The target was a DNA-binding MarR family transcriptional regulator from Pseudomonadota: MTDSIGFLLNDTARLYRRTLDGMLRDLGMTSLQWRTVARLNREPGMRQSELADLLEVEPITLSRMIDRLADSGMVCRKPDPNDRRAWNLYLTDKTDGLIRQLEAEARRVEDHAFAGLSQDERHVLAGLVERVRANLSRKEAVDA

The starting binder was a nanobody, numbered here sequentially along its chain: EVQLVESGGGLVQAGGSLRLSCVASGIINLNSLKAWYRQPPGNERDWVATINPYRTDYADSVKGRFTVSRDNAKNTLYLQMNSLEPEDTATYYCWDAQQMIWGQGTLVTVSS

The site was largely helical, combining a target patch around Leu27, a stretch from Arg68 to Met74, and a polar run from Lys94 to Arg108. The binder's CDR1 and CDR2 gathered around target Leu27 and Gln101, its CDR3 reached from target Gly28 to Met74, and framework residues also made contact. All structures and binding changes were computed from predicted interfaces, not measured.

The first variant, W95V, shrank a CDR3 tryptophan that rested against target Met74. The swap was predicted to diminish binding relative to the starting design. No reliable pose emerged, although valine may have been too short to cover the methionine.

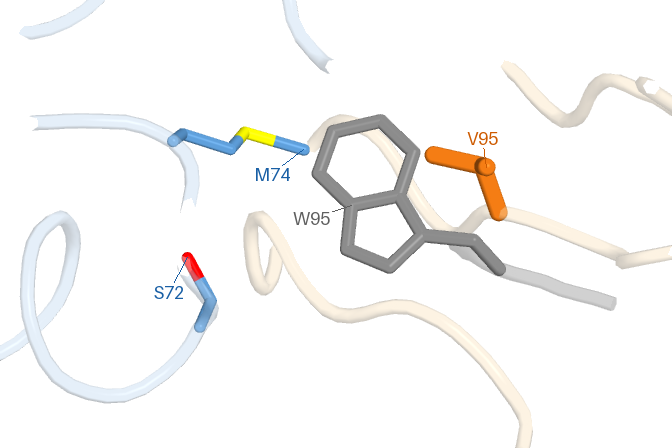
W95V beside target Ser72 and Met74, with the old side chain gray, the new one orange and target residues blue. Here and below, any dashes link polar atoms that lie close in one sampled model; the text follows the consensus of the predictions, so the two can differ.

N52H replaced a CDR2 asparagine that touched target Leu27 and hydrogen-bonded to Gln101. This variant was predicted to bind more weakly. Its contacts could not be assigned with confidence, so crowding by the larger ring was only a possible cause.

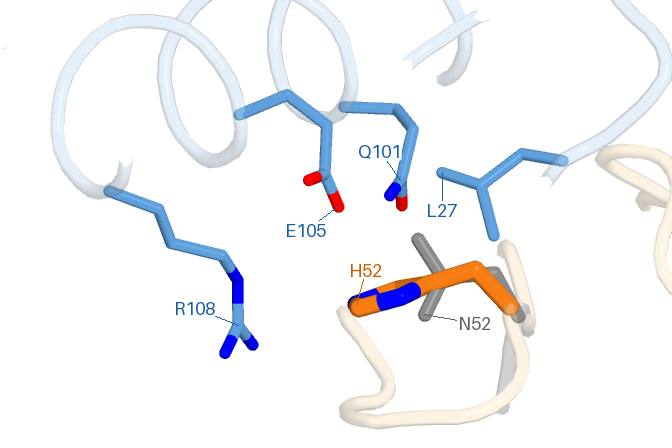
N52H with target Leu27, Gln101, Glu105 and Arg108.

R55S removed a CDR2 arginine that lay against target Gln101 and Ala104, and it was computed to be unfavorable. The resulting geometry was uncertain, but serine probably could not supply the packing of the long arginine chain.

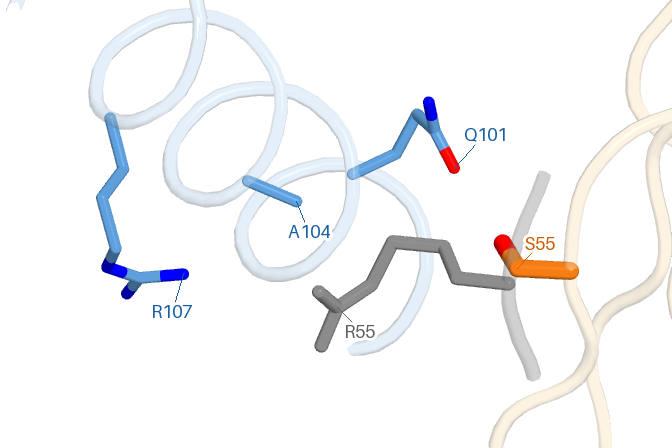
R55S near target Gln101, Ala104 and Arg107.

A97K+M100L altered CDR3, where the Ala97 backbone hydrogen-bonded to target Gln33 and Met100 contacted target Met65, Arg68 and Leu69. The pair was predicted to diminish binding. It gave no dependable pose, and the effects of the two swaps could not be separated.

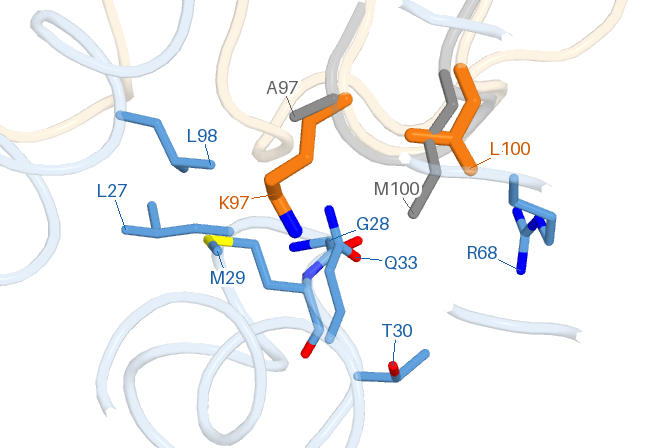
A97K+M100L laid onto the earlier design's pose, with target residues including Leu27, Gln33 and Arg68.

P53T exchanged a CDR2 proline that leaned on target Leu27. The variant was predicted to bind more weakly. Its placement was unresolved, though losing the rigid proline may have loosened the loop.

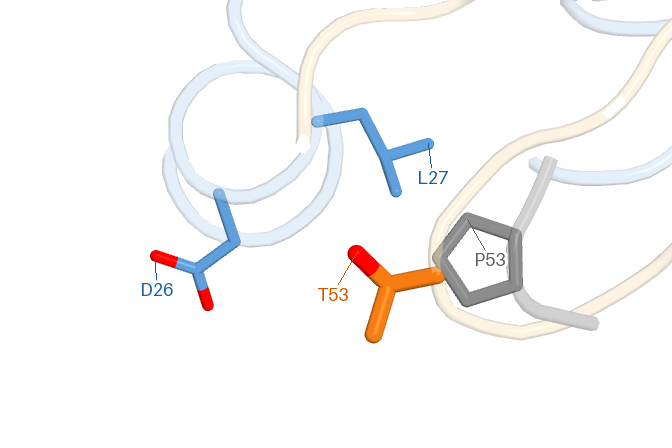
P53T next to target Asp26 and Leu27.

N52S shortened the binder asparagine that met target Leu27 and Gln101. It was predicted to boost binding greatly, and the variant replaced the starting design as the incumbent. Ser52 kept the hydrogen bond to target Gln101, while binder Tyr54 reached target Glu105 and the backbone of binder Arg55 bonded to Gln101. A smaller polar residue apparently let CDR2 settle against this helix, outweighing some packing lost by binder Leu33 and Pro53.

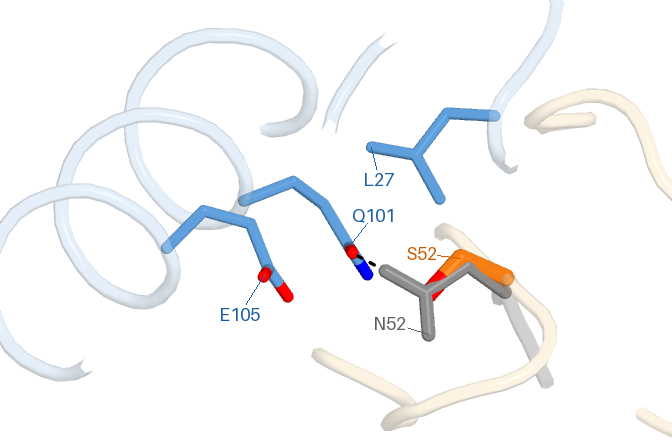
N52S with target Leu27, Gln101 and Glu105.

M100Q put an amide in place of the CDR3 methionine, which in the incumbent touched target Gln33, Met65, Arg68 and Leu69. The swap was computed to be strongly unfavorable. Glutamine retained only the Arg68 contact, suggesting that a polar tip was poorly suited to the greasy surface of Met65 and Leu69.

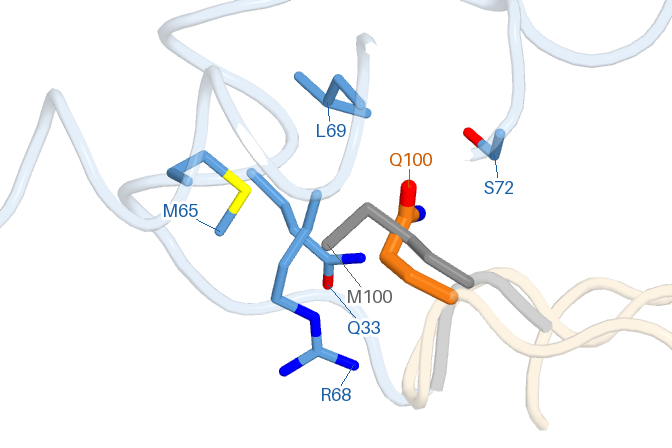
M100Q among target Gln33, Met65, Arg68, Leu69 and Ser72.

D57N neutralized a CDR2 aspartate that lay against target Arg100 and hydrogen-bonded to Gln101. It was predicted to diminish binding. Asparagine only grazed those residues, and binder Glu44 and Thr50 lost contacts with target Lys94 and Gly97, respectively. Because the side chains are similar in size, the carboxylate probably mattered, as a hydrogen-bond acceptor or as a negative charge near Arg100.

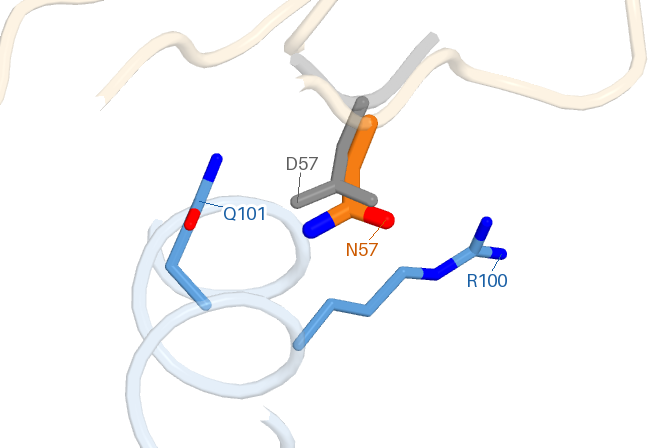
D57N facing target Arg100 and Gln101.

Y54W enlarged the CDR2 aromatic residue that contacted target Leu27, Glu105 and Arg108. The variant was predicted to bind much more weakly. Tryptophan kept those partners and added target Asp26, so the contacts did not explain the loss. A bulky ring may have been a poor match for such charged surroundings.

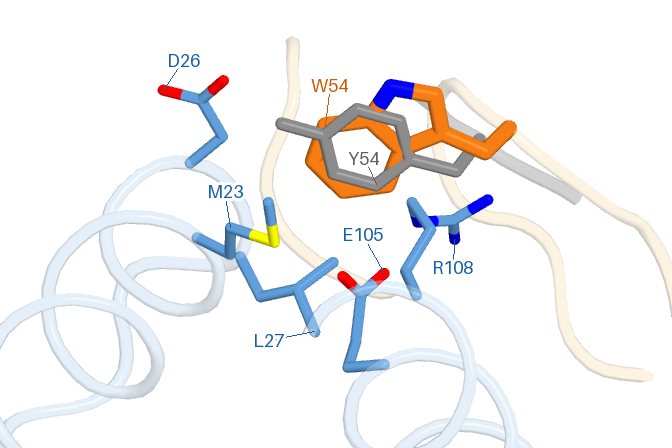
Y54W amid target Met23, Asp26, Leu27, Glu105 and Arg108.

Q98D introduced an acid where CDR3 Gln98 rested on target Gly28. It was predicted to diminish binding sharply. No trustworthy pose was obtained, but a carboxylate close to the backbone carbonyls of the target loop could have been costly.

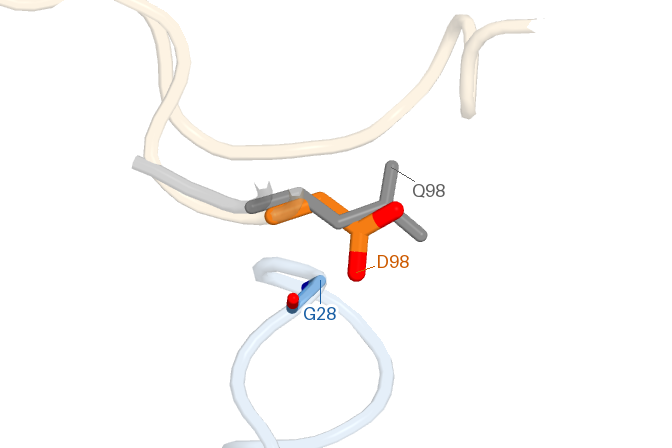
Q98D beside target Gly28.

Y54R placed a flexible, positive side chain where the binder tyrosine met target Leu27, Glu105 and Arg108. The variant was predicted to bind more tightly and became the incumbent, carrying N52S+Y54R. Arg54 formed salt bridges with target Asp26 and Glu105 and hydrogen-bonded to the backbone of Met23. Pairing with these acids likely outweighed repulsion from nearby target Arg108.

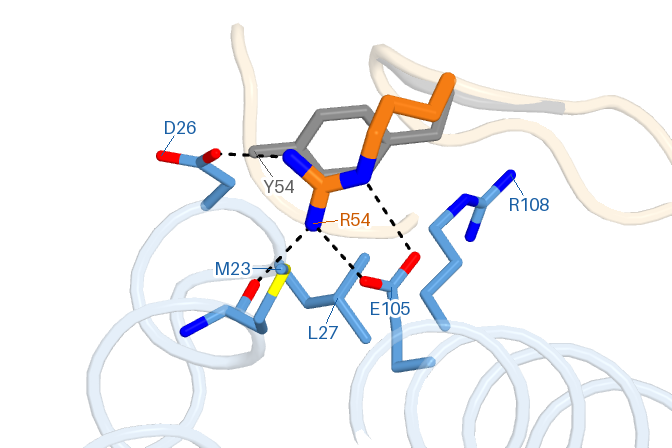
Y54R amid target Met23, Asp26, Leu27, Glu105 and Arg108.

I51S+M100L changed a CDR2 isoleucine that scarcely reached target Gln101, along with the CDR3 methionine lying on target Gln33, Met65, Arg68 and Leu69. The pair was computed to be favorable, and both swaps were carried forward. Ser51 remained marginal to the interface, while Leu100 packed against target Arg68 and Leu69 and bonded through its backbone to Ser72. Binder Trp95 and Thr50 gained hydrogen bonds to target Ser72 and Gln101, respectively, although binder Glu44 lost its salt bridge to target Lys94. Neither swap could be credited alone, but leucine was evidently acceptable in this setting.

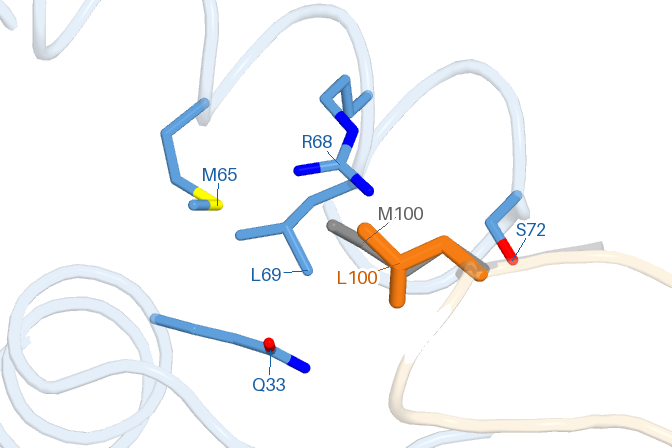
M100L among target Gln33, Met65, Arg68, Leu69 and Ser72.

R54I+D57Y removed two CDR2 charges. In the incumbent, Arg54 bonded to target Met23 and Glu105, and Asp57 engaged target Arg100 and Gln101. The variant was predicted to bind far more weakly. Ile54 merely brushed target Arg108, Tyr57 packed without the hydrogen bond to target Gln101, and binder Ser52 also lost its bond to that residue. The weakened polar network was the likely cause, though each swap's share was unknown.

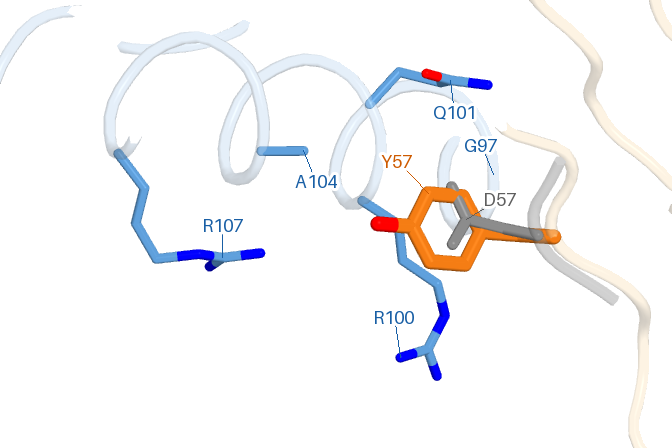
D57Y with target Gly97, Arg100, Gln101, Ala104 and Arg107.

Q98S trimmed the CDR3 glutamine that touched target Gly28. Predicted binding was essentially unchanged, and the incumbent was retained. Serine preserved the contact, which suggested that the earlier aspartate penalty arose from charge more than from shorter reach.

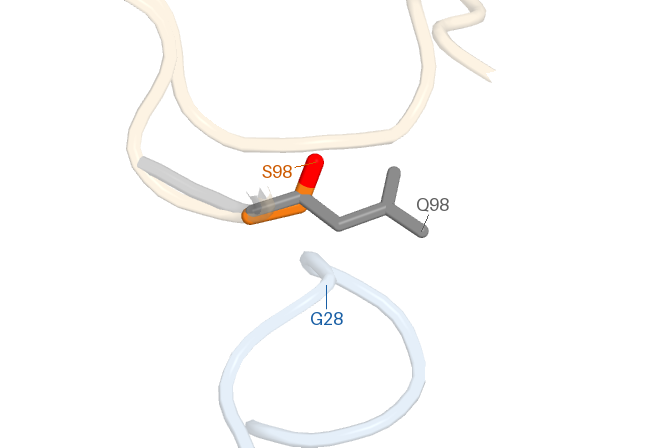
Q98S beside target Gly28.

W95M replaced the binder tryptophan that now both covered target Met74 and hydrogen-bonded to Ser72. It was computed to be unfavorable. Methionine still touched Met74, but the bonds to Ser72 from this position and from the backbone of binder Leu100 disappeared. Together with the valine result, this implied a need for the indole's breadth, and here perhaps its NH donor too.

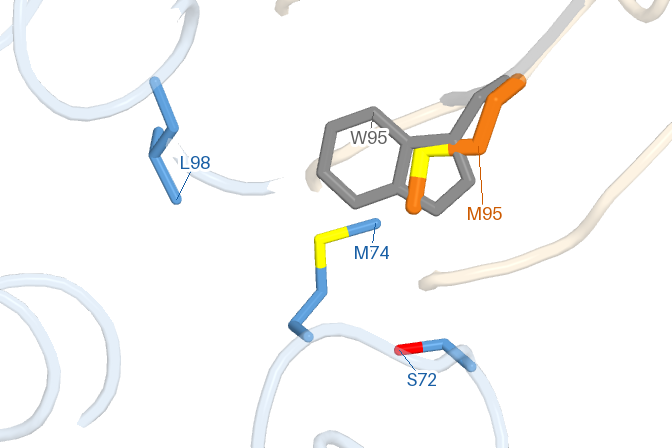
W95M near target Ser72, Met74 and Leu98.

L33S+R55E changed a CDR1 leucine nestled against target Leu27, Met29 and Gln101, and reversed the charge of the CDR2 arginine lying along target Gln101 and Ala104. The pair was predicted to diminish binding greatly. Ser33 kept the backbone bond to target Leu27 and bonded to Gln101, while binder Glu55 and Asp57 formed salt bridges with target Arg108 and Arg100, respectively. These gains apparently could not repay the packing lost at both swapped positions and at binder Thr50, though neither swap was tested alone.

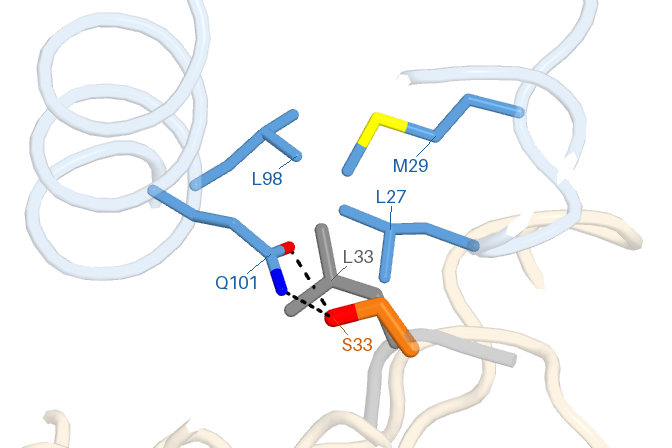
L33S with target Leu27, Met29, Leu98 and Gln101.

P53N+D57G replaced the CDR2 proline, by then only in glancing contact with target Leu27, and the aspartate that engaged target Arg100 and Gln101. The combination was computed to be strongly unfavorable. Asn53 bonded to the backbone of target Asp26, but Gly57 hardly reached the target, and binder Trp47 and Thr50 lost contacts. Added loop flexibility and the missing carboxylate may both have contributed.

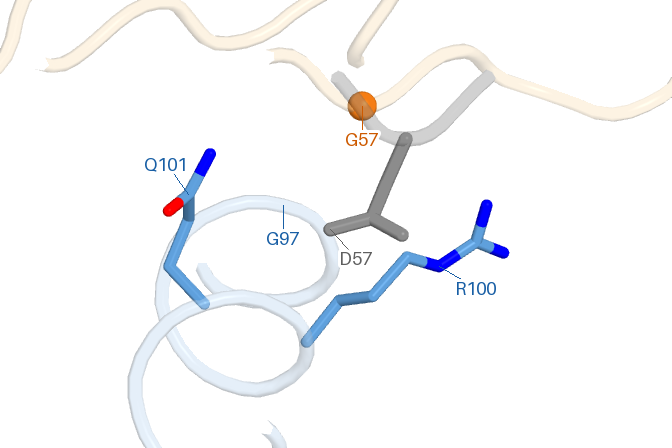
D57G facing target Gly97, Arg100 and Gln101.

The best design overall carried I51S+N52S+Y54R+M100L, had a confidently modelled interface, and was predicted to bind far more tightly than the start: EVQLVESGGGLVQAGGSLRLSCVASGIINLNSLKAWYRQPPGNERDWVATSSPRRTDYADSVKGRFTVSRDNAKNTLYLQMNSLEPEDTATYYCWDAQQLIWGQGTLVTVSS

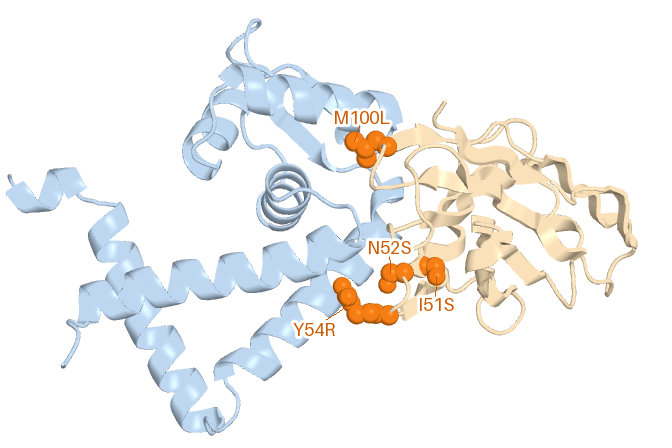
The final complex, with the target pale blue, the binder pale orange and side chains that differ from the start as orange spheres.

Overall, the predictions favored a binder that surrounded target Gln101 with hydrogen bonds from CDR2 positions 50, 52, 55 and 57. They preferred a small polar serine at 52, an arginine at 54 able to reach target Glu105, a long arginine at 55 and an aspartate at 57. In CDR3 they favored tryptophan at 95, against target Ser72 and Met74, and a nonpolar chain at 100, against target Arg68 and Leu69, while position 98 accepted either glutamine or serine. Binder Leu33 and the framework aromatics Tyr37, Trp47 and Trp102 supplied further packing. The choices to avoid in the binder, by these predictions, were histidine at 52, tryptophan at 54, an acid at 98, a polar tip at 100, loss of Pro53, and trading established packing for new salt bridges.